# Nanobody edits against a TOMM leader peptide-binding protein

The target was the TOMM leader peptide-binding protein of *Rhizocola hellebori*.

Target sequence: MLSAGPFGHRVASLLSPRPAVAPEFPDAAFDDVAVVVAALWRPSPALTQRIDDLAWALGKPWLLIEFDHPVVRVGPFLAPPEGPCISCYRARQSQFDENHETTSAICAAFDADPARGSAAFLPHHARIAAGLAELALSGQVAGQVLTADLLAGSIRTDQVLACHGCPRCGQSDELTRVSAGLHTLFRSFAAKADADVH

Starting nanobody, numbered sequentially: EVQLVESGGGLVQPGGSLRLSCAASGSGFSINSMAWYRQAPGKGRELVAGINNRRYPLYADSVKGRFTISRDNAKNTLYLQMNSLRPEDTAVYYCAFIARNPGRYITETYWGQGTLVTVSS

Structure prediction before any mutation:
Amino acid sequence: MLSAGPFGHRVASLLSPRPAVAPEFPDAAFDDVAVVVAALWRPSPALTQRIDDLAWALGKPWLLIEFDHPVVRVGPFLAPPEGPCISCYRARQSQFDENHETTSAICAAFDADPARGSAAFLPHHARIAAGLAELALSGQVAGQVLTADLLAGSIRTDQVLACHGCPRCGQSDELTRVSAGLHTLFRSFAAKADADVH
Amino acid sequence: EVQLVESGGGLVQPGGSLRLSCAASGSGFSINSMAWYRQAPGKGRELVAGINNRRYPLYADSVKGRFTISRDNAKNTLYLQMNSLRPEDTAVYYCAFIARNPGRYITETYWGQGTLVTVSS
Repeated sequence: MLSAGPFGHRVASLLSPRPAVAPEFPDAAFDDVAVVVAALWRPSPALTQRIDDLAWALGKPWLLIEFDHPVVRVGPFLAPPEGPCISCYRARQSQFDENHETTSAICAAFDADPARGSAAFLPHHARIAAGLAELALSGQVAGQVLTADLLAGSIRTDQVLACHGCPRCGQSDELTRVSAGLHTLFRSFAAKADADVH
Repeated sequence: EVQLVESGGGLVQPGGSLRLSCAASGSGFSINSMAWYRQAPGKGRELVAGINNRRYPLYADSVKGRFTISRDNAKNTLYLQMNSLRPEDTAVYYCAFIARNPGRYITETYWGQGTLVTVSS
């Protein structure tokens, strides 16, 4: 597993006795594991994109754990070659974010400064994140996000769907599956209906 | 249940080329991805290149533009074309096949025995 910052290190220690991989070497997080877990102390768009690129190339599932005060997000659980991907998740997040420009500026600042993050967490926040991570890893529901609101004391479950037209995970798998089925029943139509372009 | 056999390693001068091959035998699972790893003496194993079931490659920065990964799905064979070889490419190269069990997302990785590549003058 990979961890970053005090929150991430605490969550990683609760989930595994093995040392976590540093964010500078995300490829090492994929060595000899069936699933990758990344526990991060702040939103990290650049790092999570790098992790997802590795996951898609290596065909390995992964779980994001992200502290974003006042919430802890456990998920999405991502399972290439099936969607959603991390880009679909970020697009869905921005779709429902009233302050998207401010959020994007904050995320860019976090990407620009690796030492910047939230120091404002309590030990039970990491225990909540670890417990939700164990549930997510047990359930293995692609696109599931468990969100703990640390101020309200509530937990919400959401489902990220693959964005239509996503070049990585969009409609191509669906069209390929439909074409293969039609090819089995109506061979000539499957050959004409090939729309898997990327 | 899956056996991987690497070939194509050897001694080559700097600037030379080698082509590694990895053939798989076995049945009963779906291959998600294939990859090449290497381990230099006294160092940890590192990813060199990966390729998914849609043949999209990913390369380590140190080998981009010099190495080309490819796969032949009909033969269950993985290739690595290594050009412009440098002494720092000296390592044991391992192939890895990443398979997913039906109905689950967790994966199992099968490793080859390794093939030695030595780049020296």

All structures and binding effects were predicted computationally rather than measured.

## Mutant 1: N52L, R54D and I106M

Binder N52 hydrogen-bonded to the target W56 backbone and contacted target A57. Binder R54 grazed target R168 and S172, and binder I106 grazed target A34 and Q140. Predicted affinity was lower, so the starting design remained the parent sequence. The nanobody docked differently, with L52 against target I128 and L132, and D54 and M106 making no stable contact. Leucine's side chain cannot hydrogen-bond, which may have contributed.

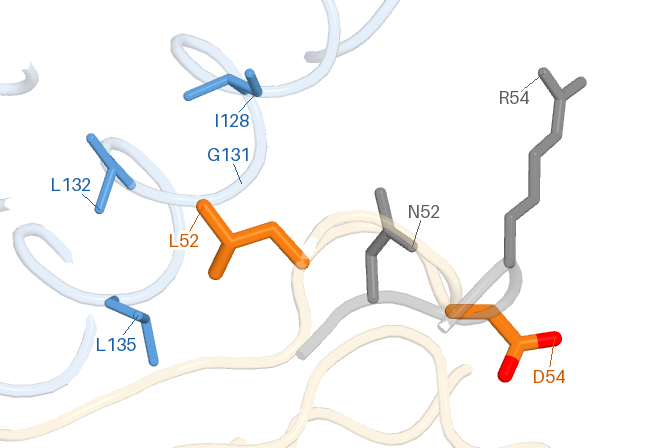
N52L and R54D near target I128, G131, L132 and L135, with the old binder overlaid on the new pose (old side chains gray, new orange, target residues blue). Only one of the repeated predictions is pictured each time, with dashes for its possible hydrogen bonds; the text follows the consensus of the predictions, so the two can differ.

## Mutant 2: P57T

Binder P57, in CDR2, had no persistent target contact. Threonine gave higher predicted affinity and entered the parent sequence. T57 only brushed target A57, but neighboring binder Y56 gained packing against target W56 and A57. Removing proline's backbone constraint may have let the tyrosine settle there.

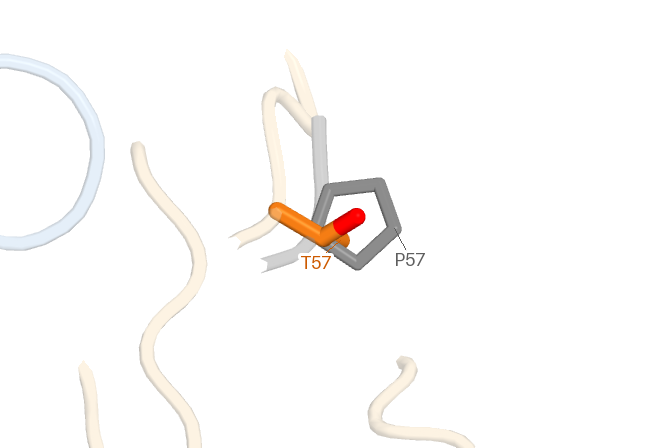
P57T, with no target residue close enough to be drawn.

## Mutant 3: S33F and N53D

Binder S33, in CDR1, lay against target L58 and hydrogen-bonded to the backbone of target L58 and G59, while binder N53 grazed target P81. Predicted affinity fell sharply, and both edits were discarded. No reliable complex was modelled. Phenylalanine may have crowded the site while losing serine's hydrogen bonds, although N53D was not tested separately.

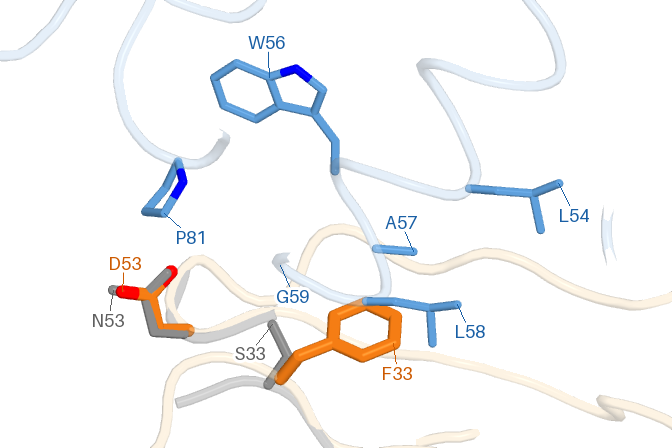
S33F and N53D overlaid on the earlier pose, near target W56, A57, L58, G59 and P81.

## Mutant 4: Y56N

Binder Y56 rested on target W56 and A57 and hydrogen-bonded to target R168. With asparagine, predicted affinity was much lower, and tyrosine was retained. The binding mode became uncertain, probably because a short amide could replace neither the ring's surface nor its reach.

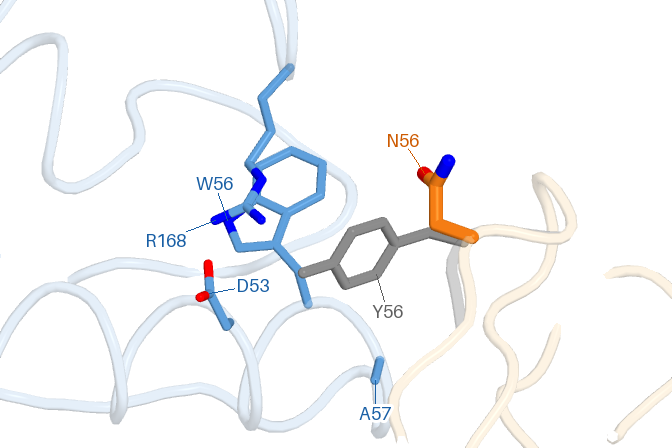
Y56N overlaid on the earlier pose, near target D53, W56, A57 and R168.

## Mutant 5: T57M, I98F and Y105V

Binder T57 brushed target A57, and binder I98 contacted target L58 and K60. Binder Y105, in CDR3, lay among target P61, F77, A79, E82, Q140 and A142, hydrogen-bonding to E82 and, through its backbone, to Q140. The combination had far lower predicted affinity and was dropped. No dependable pose emerged. Losing the tyrosine's broad footprint was one plausible cause.

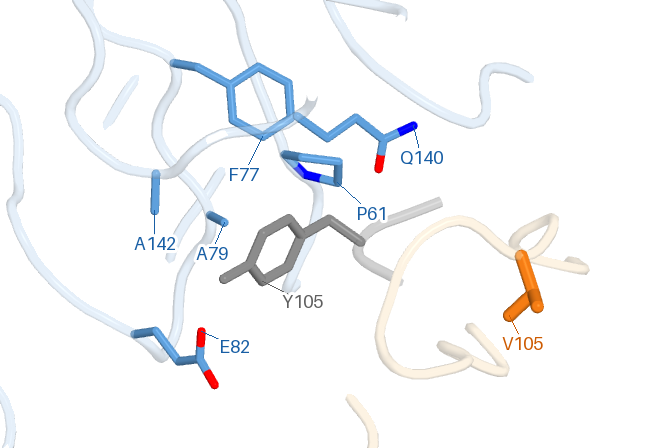
Y105V overlaid on the earlier pose, near target P61, F77, A79, E82, Q140 and A142.

## Mutant 6: R100P

Binder R100, in CDR3, formed a salt bridge with target E82. Proline lowered predicted affinity greatly and was not kept. The nanobody could not be placed reliably, perhaps because the edit both removed the charge pair and constrained the loop.

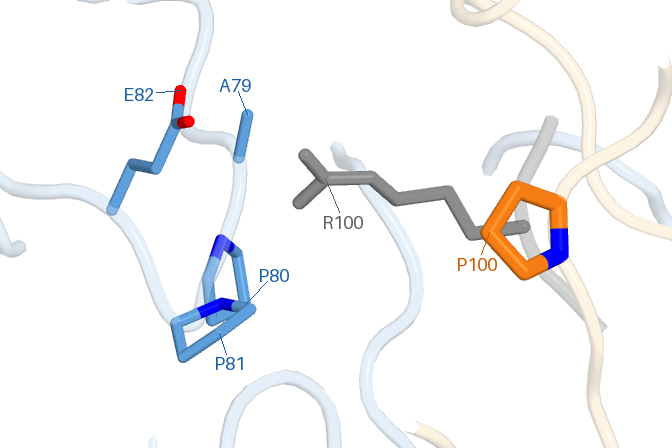
R100P overlaid on the earlier pose, near target A79, P80, P81 and E82.

## Mutant 7: S33V and T107S

Binder S33 hydrogen-bonded to the backbone of target L58 and G59. Binder T107 bonded to the target A34 backbone and leaned on target K60. Predicted affinity was much lower, leaving the parent sequence unchanged. The complex was poorly defined. Like phenylalanine, valine lacked the hydroxyl of S33, although losing the T107 methyl group may also have mattered.

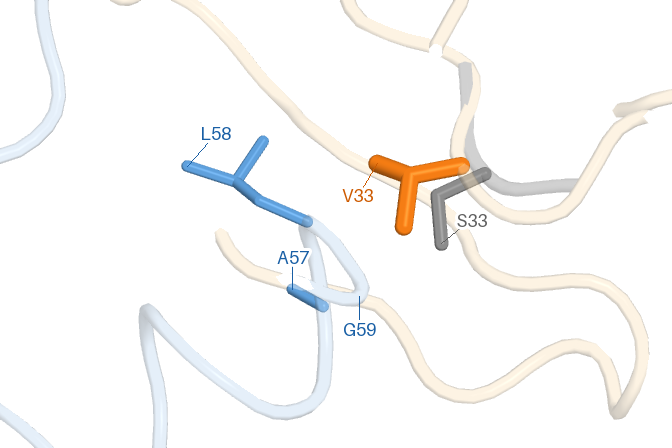
S33V overlaid on the earlier pose, near target A57, L58 and G59.

## Mutant 8: Y105V

Binder Y105, which spanned the patch around target P61, F77 and E82, was now replaced alone. Predicted affinity was lower, and the edit was rejected. In a shifted pose, V105 reached only target F77 and Q140, and binder T107 lost its bond to the target A34 backbone. Valine apparently could not fill the site and had no hydroxyl for E82. The steeper loss in mutant 5 suggested an added cost from T57M or I98F.

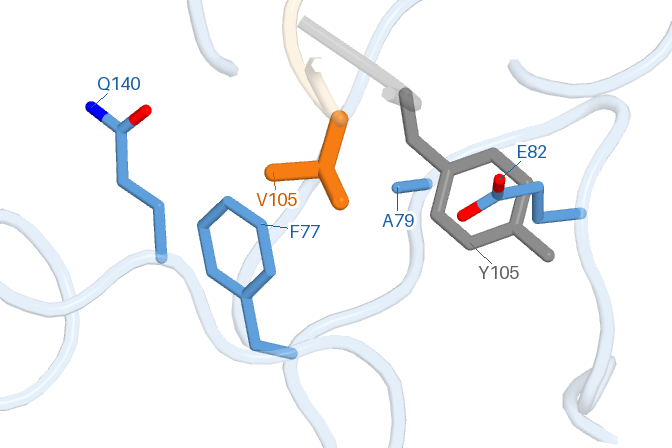
Y105V near target F77, A79, E82 and Q140, with the old binder overlaid on the new pose.

## Mutant 9: A35P and R104N

Binder A35 lightly touched target L58, as binder R104 did target S138 and Q140. Together the edits gave higher predicted affinity, and both joined the parent sequence. P35 packed against target L58, plausibly improving nonpolar contact, while N104 only grazed target Q140. As the pose shifted, binder N32 and R54 gained hydrogen bonds to the backbone of target G59 and P81, respectively. Binder S33, L47 and N52 lost contacts with target G59, D27 and A57, respectively.

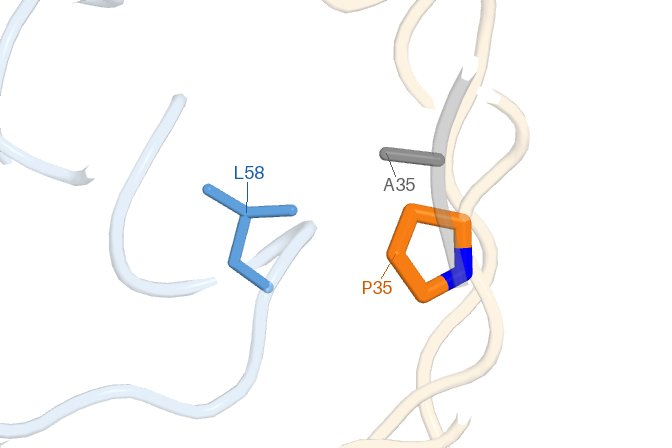
A35P beside target L58.

## Mutant 10: T109D

In this parent sequence, binder T109 made only glancing contact with target K60. Aspartate brought a large drop in predicted affinity and was set aside. No trustworthy pose was obtained. A carboxylate could pair with K60, but repulsion from nearby target D32 may have prevailed in this background.

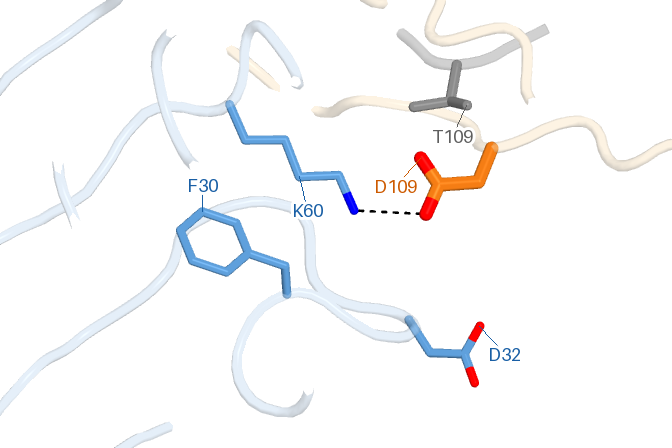
T109D near target F30, D32 and K60.

## Mutant 11: N104R

Binder N104 grazed target Q140. Restoring arginine lowered predicted affinity, so asparagine stayed. R104 also just brushed Q140, and in a shifted pose binder R54 gained contact with target S172 and binder T107 a backbone bond with target A34. These contacts did not explain the loss, but the result suggested that R104N had contributed to mutant 9.

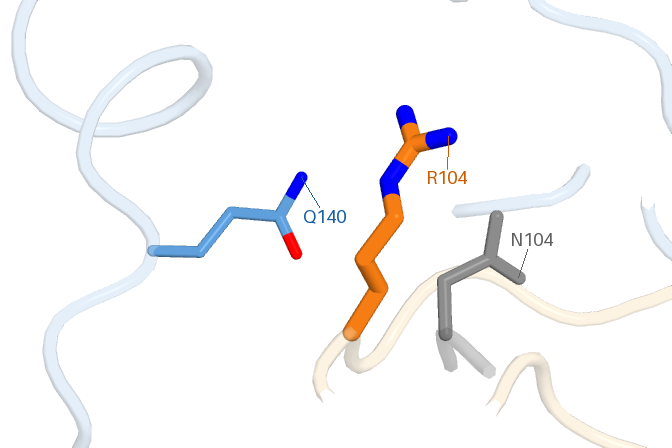
N104R beside target Q140.

## Mutant 12: Y105I

Binder Y105 still covered the patch around target P61 and F77 and hydrogen-bonded to target E82. Predicted affinity was far lower with isoleucine, which was discarded. The pose was unresolved. As with valine, a branched aliphatic side chain seemed a poor substitute for the ring and its hydroxyl.

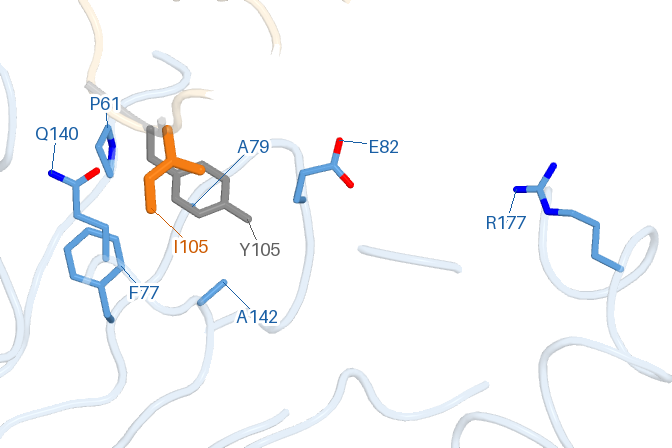
Y105I near target P61, F77, A79, E82, Q140 and A142.

## Mutant 13: I106L

Binder I106, in CDR3, rested against target Q140. Its isomer yielded higher predicted affinity and was carried forward. L106 contacted target A34 and V35 as well as Q140. The pose shifted, adding a backbone bond between binder T107 and target A34, and hydrogen bonds from binder T109 to target K60 and binder W111 to target D32. Moving the branch away from the backbone may have let the loop sit closer.

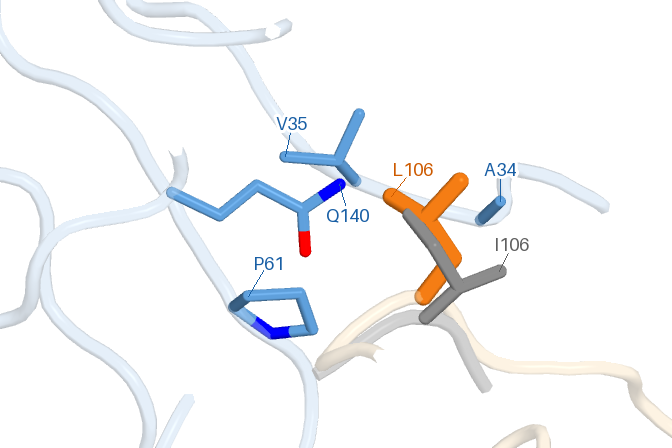
I106L near target A34, V35, P61 and Q140.

## Mutant 14: N104R

Binder N104, still at the fringe of target Q140, was changed to arginine in the L106 background. Predicted affinity was much lower, and the parent sequence stood. R104 held no lasting target contact. The loss of so faint a contact did not account for an effect this large.

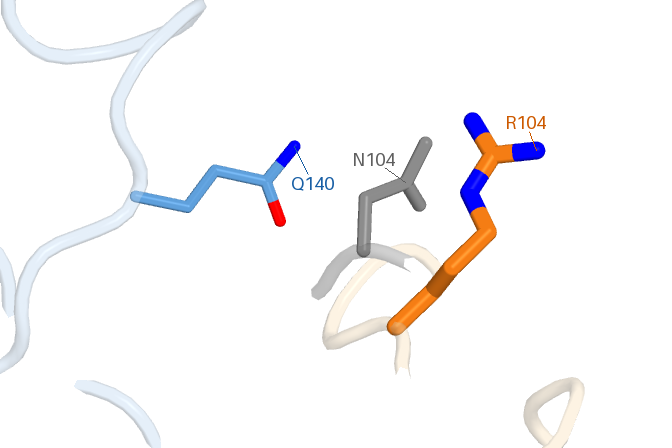
N104R near target Q140.

## Mutant 15: P35A and T109D

Binder P35 lay against target L58, and binder T109 now hydrogen-bonded to target K60. The pair reduced predicted affinity steeply, and neither edit was retained. No credible complex was modelled. Reduced packing at position 35 may have contributed, but T109D alone had been similarly costly in mutant 10.

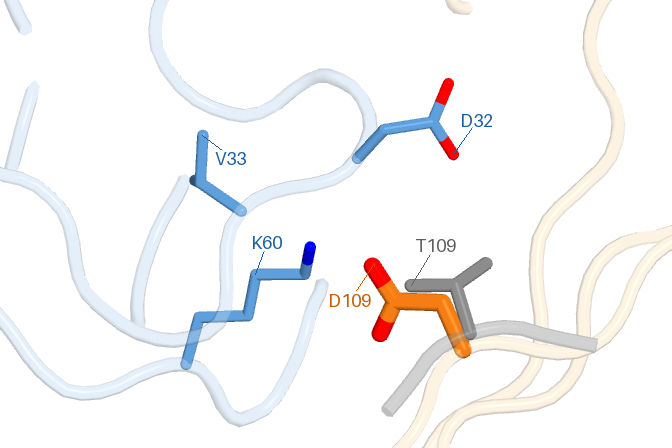
T109D overlaid on the earlier pose, near target D32, V33 and K60.

## Mutant 16: N53I and N104R

Binder N53 and N104 lightly touched target P81 and Q140, respectively. This mutant had lower predicted affinity and was not adopted. I53 packed against P81, binder Y105 gained packing with Q140, and R104 remained peripheral. The decline was milder than with N104R alone, so isoleucine's nonpolar contact may have partly offset the arginine.

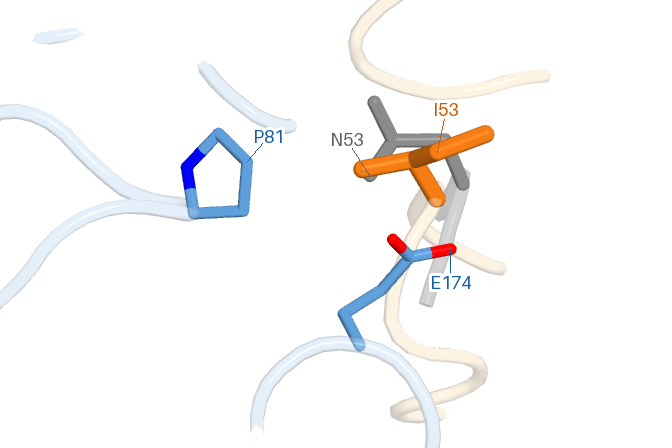
N53I near target P81 and E174.

## Mutant 17: M34T, L106N and T109D

Binder M34 had no stable target contact, binder L106 touched target A34, V35 and Q140, and binder T109 hydrogen-bonded to target K60. Predicted affinity was higher, and all three edits were kept. T34 stayed out of contact, while N106 touched target A34 and hydrogen-bonded to target Q140. D109 formed a salt bridge with target K60 and bonded to the target D32 backbone, despite that residue's like charge. Binder T107 gained bonds to target K60 and the V33 backbone, and binder Y105 packed against target Q140, while binder L58 lost contact with target D53. M34T or L106N may have positioned CDR3 to accommodate the previously costly aspartate, but no edit could be credited individually.

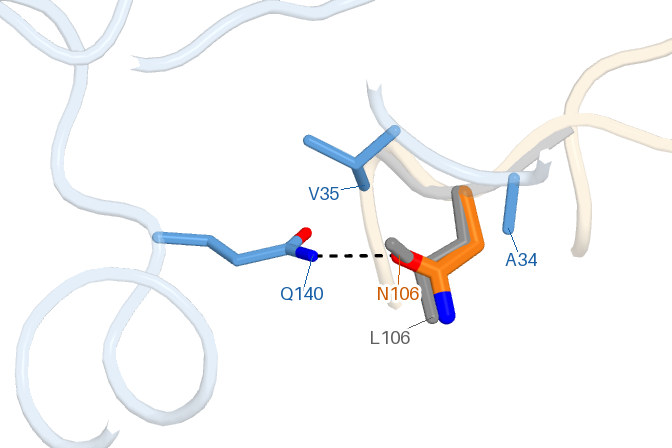
L106N near target A34, V35 and Q140, with the old binder overlaid on the new pose.

## Final design

Mutant 17 was the best design overall, with a confidently modelled interface and much higher predicted affinity than the start. It carried M34T, A35P, P57T, R104N, I106N and T109D.

Final sequence: EVQLVESGGGLVQPGGSLRLSCAASGSGFSINSTPWYRQAPGKGRELVAGINNRRYTLYADSVKGRFTISRDNAKNTLYLQMNSLRPEDTAVYYCAFIARNPGNYNTEDYWGQGTLVTVSS

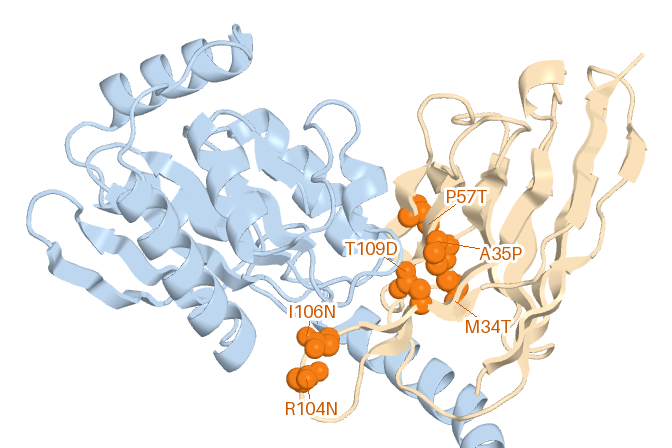
The final complex, with the target pale blue, the binder pale orange and side chains that differ from the start as orange spheres.

## What the predictions favored

Along the target helix bearing W56, A57 and L58, the predictions favored an aromatic binder Y56, with threonine rather than proline beside it. Binder P35, L47, L58 and I98 supplied nonpolar packing, while small polar N32, S33 and N52 bonded to the target backbone.

Around target P61, F77 and E82, they favored tyrosine at binder position 105 and a positive charge at 100. Near target D32 to A34 and K60, they favored polar partners in binder R45, T107, D109 and W111. Position 106 accepted leucine or, in the final combination, asparagine.

The predictions argued against shrinking Y56 or Y105, proline at 100 and arginine at 104. Nonpolar residues at 33 and 52 were also disfavored, though only tested alongside other edits. Aspartate at 109 depended on context and was favored only together with T34 and N106.